Side-chain swaps in a minibinder against SixA

The target was SixA, a bacterial phosphohistidine phosphatase, and the binder was a 64-residue miniprotein with a helix and four strands. Every structure and binding verdict below came from computation, with no experiment behind it.

Target sequence: MELFLVQHAESKPKEQDPERSLTHAGVSAARQMSDWAANAGVQISQIRHSGKLRAAQTASIMAEGLAPEHGVQATQGINPLDDPTPLAEELRSQRESLMLVGHLPFLSRLAGKLLAGDPERSAVNFENAGIVCLRRTEREWSLSWAMVPRLLNSGESVL

Starting binder sequence: MSVEELKEISRRLLKNNGIEYEREISKTYEGLQIFIFIAKNYYAIVVFENGKIIAFVPFRFKKR

Computed backbone of the complex, before any changes:
Amino acid sequence: MELFLVQHAESKPKEQDPERSLTHAGVSAARQMSDWAANAGVQISQIRHSGKLRAAQTASIMAEGLAPEHGVQATQGINPLDDPTPLAEELRSQRESLMLVGHLPFLSRLAGKLLAGDPERSAVNFENAGIVCLRRTEREWSLSWAMVPRLLNSGESVL
Amino acid sequence: MSVEELKEISRRLLKNNGIEYEREISKTYEGLQIFIFIAKNYYAIVVFENGKIIAFVPFRFKKR
Repeated sequence: MELFLVQHAESKPKEQDPERSLTHAGVSAARQMSDWAANAGVQISQIRHSGKLRAAQTASIMAEGLAPEHGVQATQGINPLDDPTPLAEELRSQRESLMLVGHLPFLSRLAGKLLAGDPERSAVNFENAGIVCLRRTEREWSLSWAMVPRLLNSGESVL
Repeated sequence: MSVEELKEISRRLLKNNGIEYEREISKTYEGLQIFIFIAKNYYAIVVFENGKIIAFVPFRFKKR
């Protein structure tokens, strides 16, 4: 079972857009990440998001590349300041691979809870539109991979 | 965290994913600490910023 954690793509500040829709750069980064994940063979049954516009837009773009069998759904309990514990417990028995599109600090705290048993000890930094893949084998979570938009085409520079 | 501590975290990450390698390269690029783990036909990369992982690519083919 694989769990994909995505911080929503770059969004406009409230002063520019009260709904905080995605910027053009945010849309472009999310499309790049969606295409990369599809080419990497990512398979998910569903995408869930917080219901905030920036998360819903990001989830929709991910669905274009990943075509989840059970589609995209708004869900409760993954808002920025929600407690990650109830979802962490639910995920212990989750059988199908799932993508969550949400916010910080929630995603960081969820990752810390799953990987280290401590929501305050996340070893992974999220970036807008970045994807963090966690794998559960039986009852143990591990970091499987992570990618961010700024590193997608920087293989020359990183090497 | 020290470079050596980050490198050790990277080694454990590779081990936990069953990734074997022959050589390690460490470098810094634009504030990022990068570890490259080289095997015969592929390599893996772990990238840190401010002591935290921002990317982990478990293998890429070594052809350039």

The site on SixA comprised a strand from Ser142 to Met147, a loop containing Ser122 to Asn125 and Glu127, a stretch from Val148 to the helical Arg150 and Leu151, and the tail, Ser157 to Leu159. The binder's fourth strand made backbone hydrogen bonds to both the loop and the strand. Its helix met target Leu143, and its first three strands reached the tail. Each variant was built on, and compared with, the best design so far, called the baseline.

Variant 1. The Ile53→Leu variant was predicted to bind less avidly than the baseline. In the binder's fourth strand, Ile53 had packed against target Val124 and Leu143 and made backbone hydrogen bonds with Ala123 and Asn125. Leucine kept only the Asn125 bond. Binder Lys52 and Lys27 also lost bonds to target Ser122 and Leu159, although binder Phe61 gained packing on Leu159. Isoleucine branches at its beta carbon, which favors an extended strand, so moving the branch outward may have loosened the pairing. The swap was dropped.

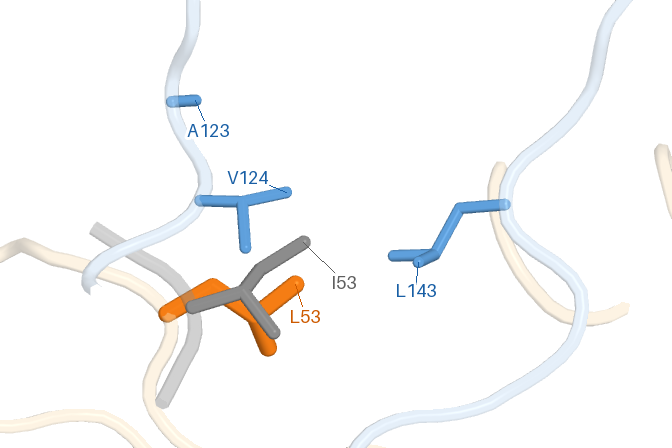
Binder Ile53→Leu beside target Ala123, Val124 and Leu143, with the old side chain gray, the new one orange and target residues blue. Throughout, dashed lines are the polar contacts of just the one model drawn; the text counts only contacts that most of the models share.

Variant 2. In the models, Tyr29→Phe performed on par with the baseline. Tyr29, in the binder's first strand, had only grazed target Ser157. Without the hydroxyl, the ring settled against Val158. That was a reasonable nonpolar pairing, but it brought no clear gain, and tyrosine stayed.

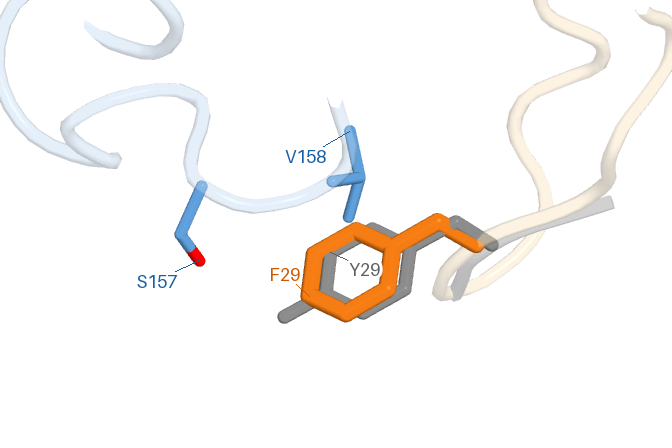
Binder Tyr29→Phe with target Ser157 and Val158.

Variant 3. For Lys52→His, the computed binding outlook was neutral. This fourth-strand lysine had hydrogen-bonded to the backbone of target Ser122 and rested on Asn125. Histidine gave up the bond but lay against both Ala123 and Asn125. Either the extra packing compensated or the bond had been worth little. Lysine was retained.

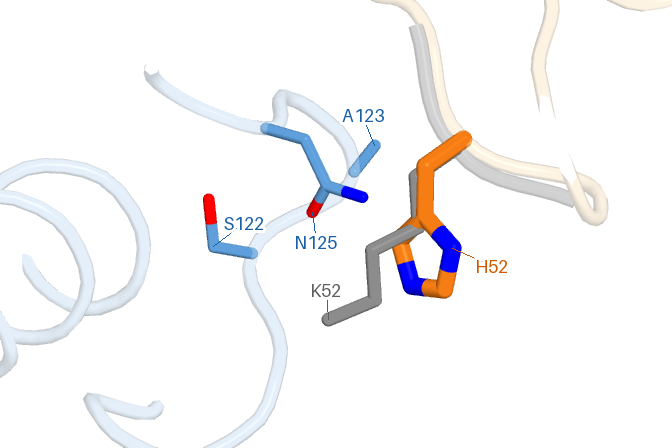
Binder Lys52→His with target Ser122, Ala123 and Asn125.

Variant 4. Here Ile54→Leu was examined, and it enhanced predicted binding. Ile54, also in the fourth strand, had brushed target Asn125, Glu127, Ala146, Val148, Arg150 and Leu151 without settling on any. Leucine packed against Val148, suggesting that its shape reached this nonpolar surface better. Binder Glu49 gained a backbone hydrogen bond to target Asn125 and no longer sat close to the like charge of Glu127. Packing on target Val124 passed from binder Ile53 to Lys52. This variant became the baseline.

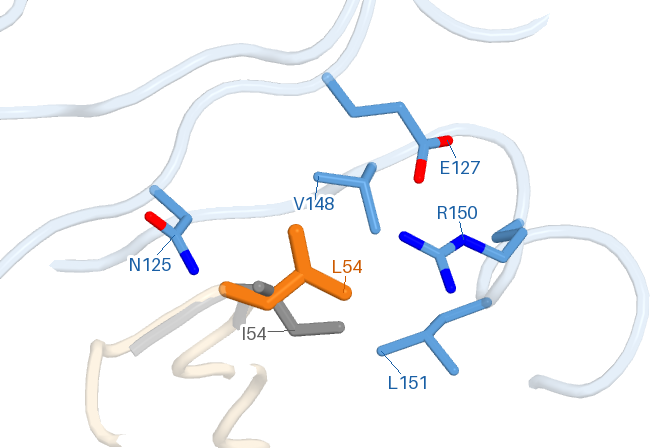
Binder Ile54→Leu with target Asn125, Glu127, Val148, Arg150 and Leu151.

Variant 5. Following Leu13→Trp, Lys27→Pro and Phe56→Val, the binder was expected to bind far less tightly. In the helix, Trp13 extended leucine's contact with target Leu143 to Ser144 and hydrogen-bonded to both backbones. In the first strand, Pro27 lost lysine's bond to the backbone of target Val158. In the fourth, Val56 kept the backbone bond with target Ala146 but none of phenylalanine's packing across Leu143, Ser144 and Trp145. Binder Pro58 also left Trp145, while Tyr29 picked up Val158. The lost aromatic cover and a proline within a strand were both plausible causes, but their effects could not be separated. All three swaps were discarded.

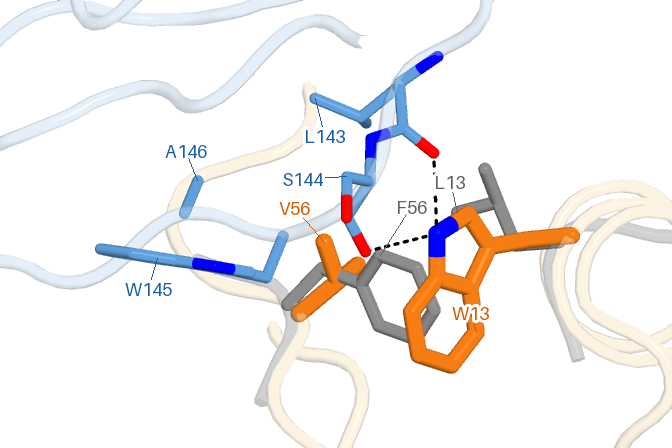
Binder Phe56→Val and Leu13→Trp with target Leu143, Ser144, Trp145 and Ala146.

Variant 6. With Arg60→Glu in the sequence, predicted affinity was essentially unchanged. Arg60, in the binder's closing loop, had made only glancing contact with target Gly155, and glutamate found no lasting partner. The charge reversal probably mattered little because neither residue formed a salt bridge to the target. Arginine stayed.

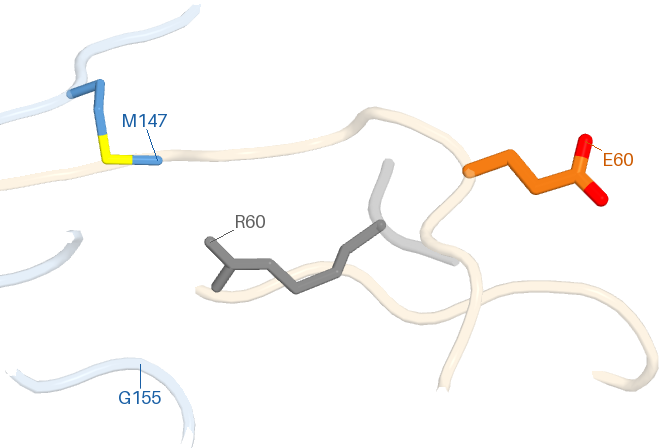
Binder Arg60→Glu with target Met147 and Gly155.

Variant 7. The variant combining Lys52→Gln, Ala55→Gly and Phe56→Leu, all in the fourth strand, was predicted to bind less avidly than the baseline. Gln52 preserved the packing on target Ala123, Val124 and Asn125 and added a bond to the Ser122 backbone. Gly55, like alanine, hardly met target Ala146 and Leu151, and Leu56 retained all of phenylalanine's partners. The contacts therefore did not explain the decline. Glycine's flexibility or leucine's smaller surface might have contributed, but neither was tested alone. None of the swaps was kept.

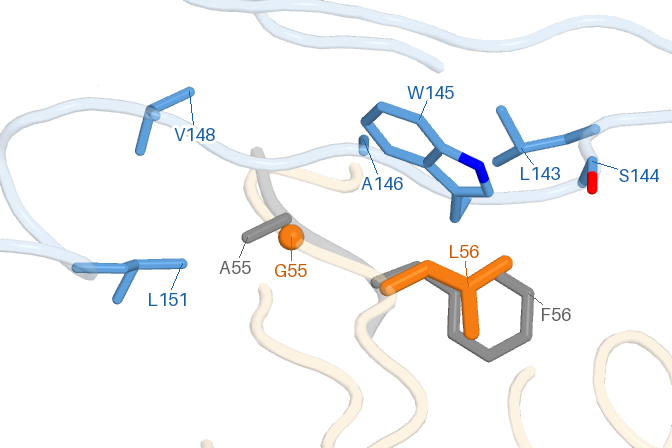
Binder Phe56→Leu and Ala55→Gly with target Leu143 to Ala146, Val148 and Leu151.

Variant 8. In the models, Leu54→Phe performed worse than the baseline. The ring kept leucine's contact with target Val148 and spread onto Glu127 and Arg150. Binder Tyr29 and Leu32 gained contacts too, but Val47 came off target Leu151 and Lys52 came off Val124. The larger side chain seemed to win its extra reach by disturbing its neighbors' packing. Leucine remained.

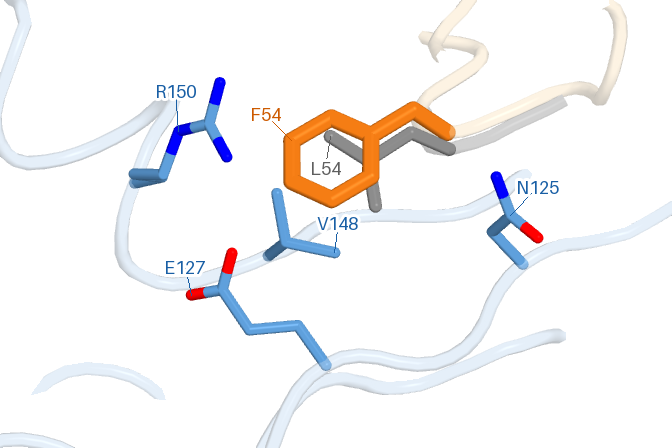
Binder Leu54→Phe with target Asn125, Glu127, Val148 and Arg150.

Variant 9. For Tyr43→Thr, the computed outlook was neutral. This third-strand tyrosine had touched target Leu159 in the starting design but had no stable contact in the current baseline, and neither did threonine. A new contact between binder Phe61 and target Ala40 brought no evident benefit. The swap was not adopted.

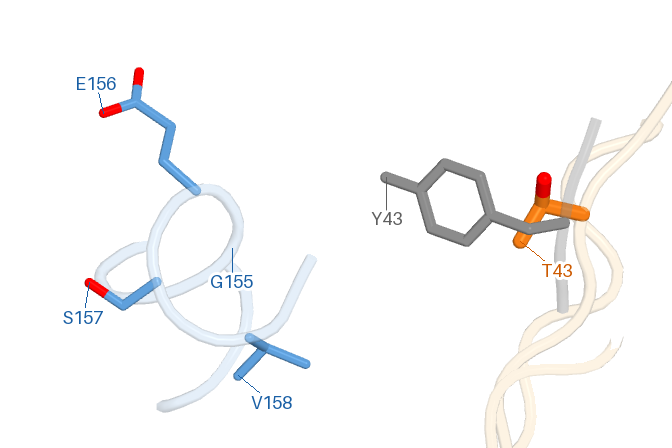
Binder Tyr43→Thr with target Gly155, Glu156, Ser157 and Val158.

Variant 10. Here Leu13→Pro, Glu49→Asn and Ile53→Leu were examined together, and they greatly diminished predicted binding. Pro13 all but lost the contact with target Leu143, and proline tends to disrupt a helix. Asn49, in the third strand, kept the backbone bond to target Asn125 but, being uncharged, lost the salt bridge with Arg150. Leu53 held isoleucine's contacts this time, although it had been unfavorable alone in variant 1. Binder Lys52 also slipped off target Val124. With several plausible liabilities, no single swap could be blamed, and all were dropped.

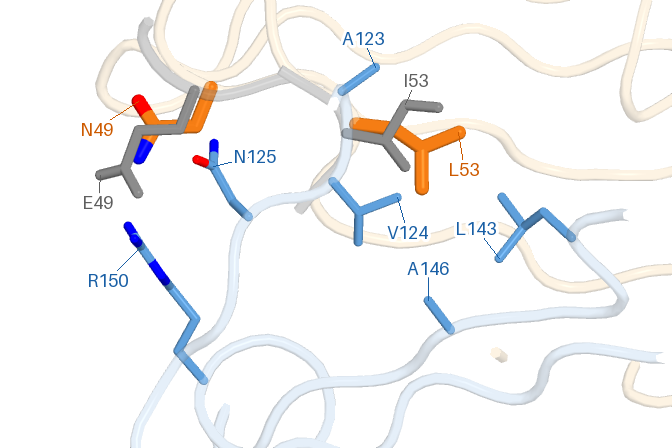
Binder Ile53→Leu and Glu49→Asn with target Ala123, Val124, Asn125, Leu143, Ala146 and Arg150.

Variant 11. Following Leu54→Glu, Val57→Ser and Lys62→Arg, the binder was expected to bind less tightly. Glu54 still touched target Val148 and gained a hydrogen bond to Asn125 and a salt bridge with Arg150. However, both it and binder Glu49 now lay near the negatively charged target Glu127. Ser57, in the fourth strand, gave up valine's packing on target Met147, while loop position 62 had no steady partner with either residue. Charge repulsion and lost nonpolar contact may have outweighed the new polar bonds. The baseline stood.

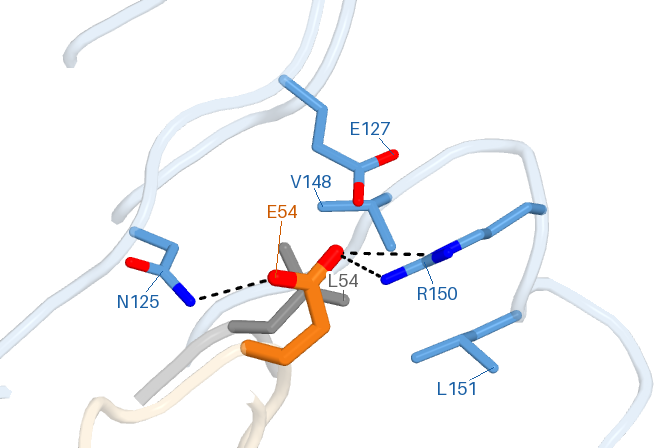
Binder Leu54→Glu with target Asn125, Glu127, Val148, Arg150 and Leu151.

Variant 12. Once Leu54→Tyr was in the sequence, predicted affinity was lower. Tyrosine packed against target Val148 and Arg150 and hydrogen-bonded to Glu127, and binder Glu30 gained a salt bridge with Arg150. Yet binder Val47 and Lys52 lost their packing on target Leu151 and Val124, exactly as with phenylalanine. The repetition suggested that an aromatic ring was too bulky here, even with added polar bonds. Leucine was kept.

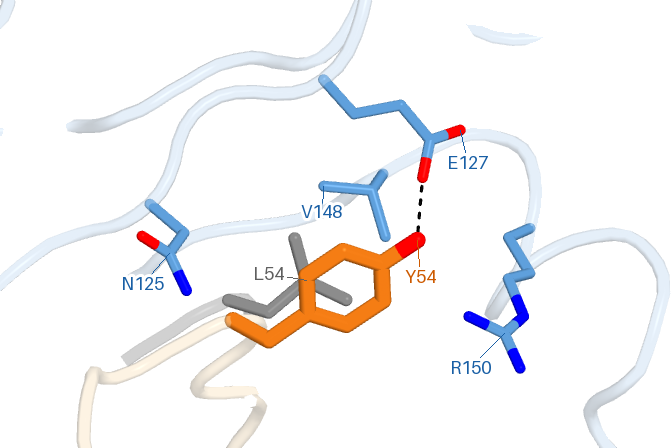
Binder Leu54→Tyr with target Asn125, Glu127, Val148 and Arg150.

Variant 13. The Lys52→Glu variant was predicted to bind less avidly than the baseline. Lysine had lain along target Ala123, Val124 and Asn125, whereas glutamate touched only Asn125. Binder Glu49 also traded its backbone bond to Asn125 for a different hydrogen bond to that residue. Since histidine had been tolerated earlier, the likelier problems were reduced cover of the loop or a negative charge beside it, rather than a strict need for lysine. The swap was dropped.

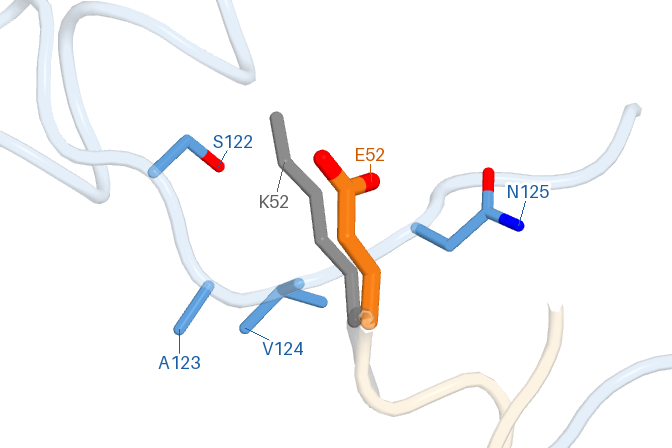
Binder Lys52→Glu with target Ser122, Ala123, Val124 and Asn125.

Variant 14. In the models, the combination of Asn16→Gln, Ile36→Arg and Ile53→Val performed better than the baseline. In the helix, Gln16 just reached target Ser142, where asparagine had made no lasting contact. In the second strand, Arg36 exchanged isoleucine's packing on target Leu159 for a hydrogen bond to the Val158 backbone. Val53, beta-branched like isoleucine, preserved the backbone bonds with target Ala123 and Asn125 and the packing on Leu143. Elsewhere, binder Tyr43 bonded to the backbone of target Leu159, Tyr29 packed on Val158, and Leu54 reached Leu151. Binder Lys27 lost its bond to Val158, and Val57 left Met147. A better hold on the tail or a better-seated fourth strand could have explained the gain, but no swap was isolated. All three entered the baseline.

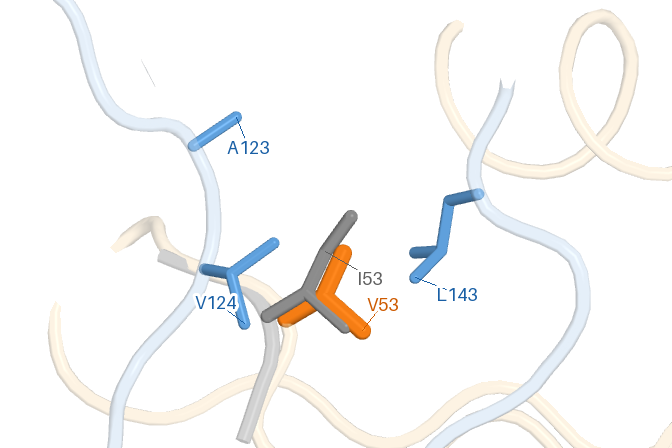
Binder Ile53→Val with target Ala123, Val124 and Leu143.

Variant 15. For Gly51→Asn, Phe59→Leu and Arg64→Asn together, the computed outlook was neutral. All three positions lay in binder loops and had no persistent target contact before or after, which fitted the unchanged prediction. They were not carried forward.

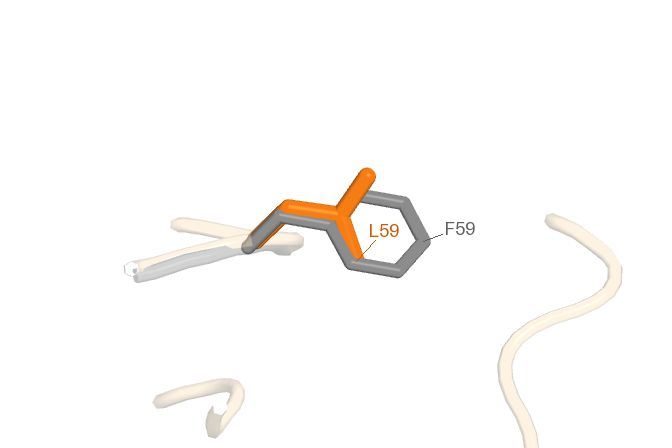
Binder Phe59→Leu, with no target residue near enough to be drawn.

Variant 16. Here Leu54→Ser was examined, and it diminished predicted binding. Serine hydrogen-bonded to target Asn125 but abandoned leucine's packing on Val148 and Leu151. Binder Lys52 gained a backbone bond to Asn125, and Val57 returned to Met147, but Tyr29, Arg36 and Tyr43 each lost a contact with the target's tail. A small polar side chain apparently could not replace the nonpolar filling. The swap was discarded.

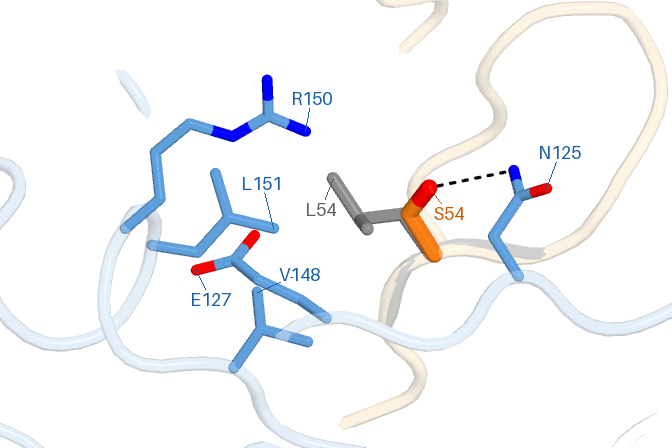
Binder Leu54→Ser with target Asn125, Glu127, Val148, Arg150 and Leu151.

The best design overall was variant 14, carrying Asn16→Gln, Ile36→Arg, Ile53→Val and the earlier Ile54→Leu. It was predicted to bind far better than the starting design, and its interface was modelled with confidence.

Final binder sequence: MSVEELKEISRRLLKQNGIEYEREISKTYEGLQIFRFIAKNYYAIVVFENGKVLAFVPFRFKKR

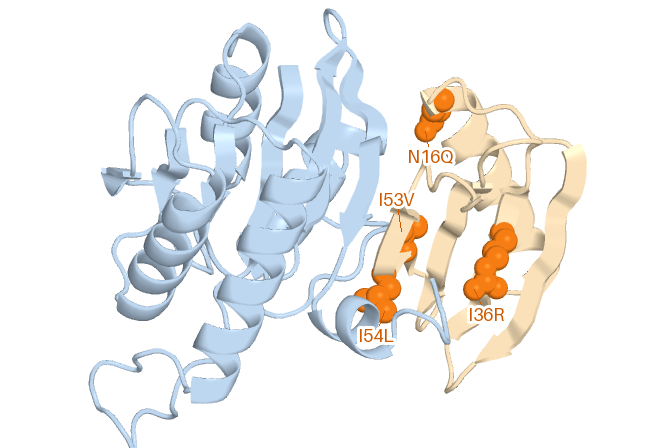
The final complex, with the target pale blue, the binder pale orange and the side chains that differ from the start as orange spheres.

Against this site, the predictions favored a fourth binder strand held by backbone hydrogen bonds to target Ala123, Asn125 and Ala146. The clearest preference was at binder position 54, for a medium-sized nonpolar leucine against target Val148 and Leu151. Isoleucine, aromatic rings and serine all fared worse, as did a combination containing glutamate. Position 53 appeared to suit beta-branched valine or isoleucine, and position 52 a residue such as lysine or histidine that lay along the target loop, rather than glutamate.

The favored design also kept binder Leu13 and Phe56 on target Leu143 and its strand, and Glu49 paired with target Arg150. Binder Lys27, Tyr29, Arg36 and Tyr43 hydrogen-bonded to the target's tail, with Ile34 and Ile45 packing against it. Support for these choices was less direct, since they were changed only in groups, swapped without effect in earlier baselines, or never varied. The results argued for caution with proline or glycine in the binder's helix and strands, and with extra negative charge near target Glu127. Swaps in the binder's loops offered little, and added polar bonds brought no predicted gain in variants that gave up close nonpolar packing around position 54.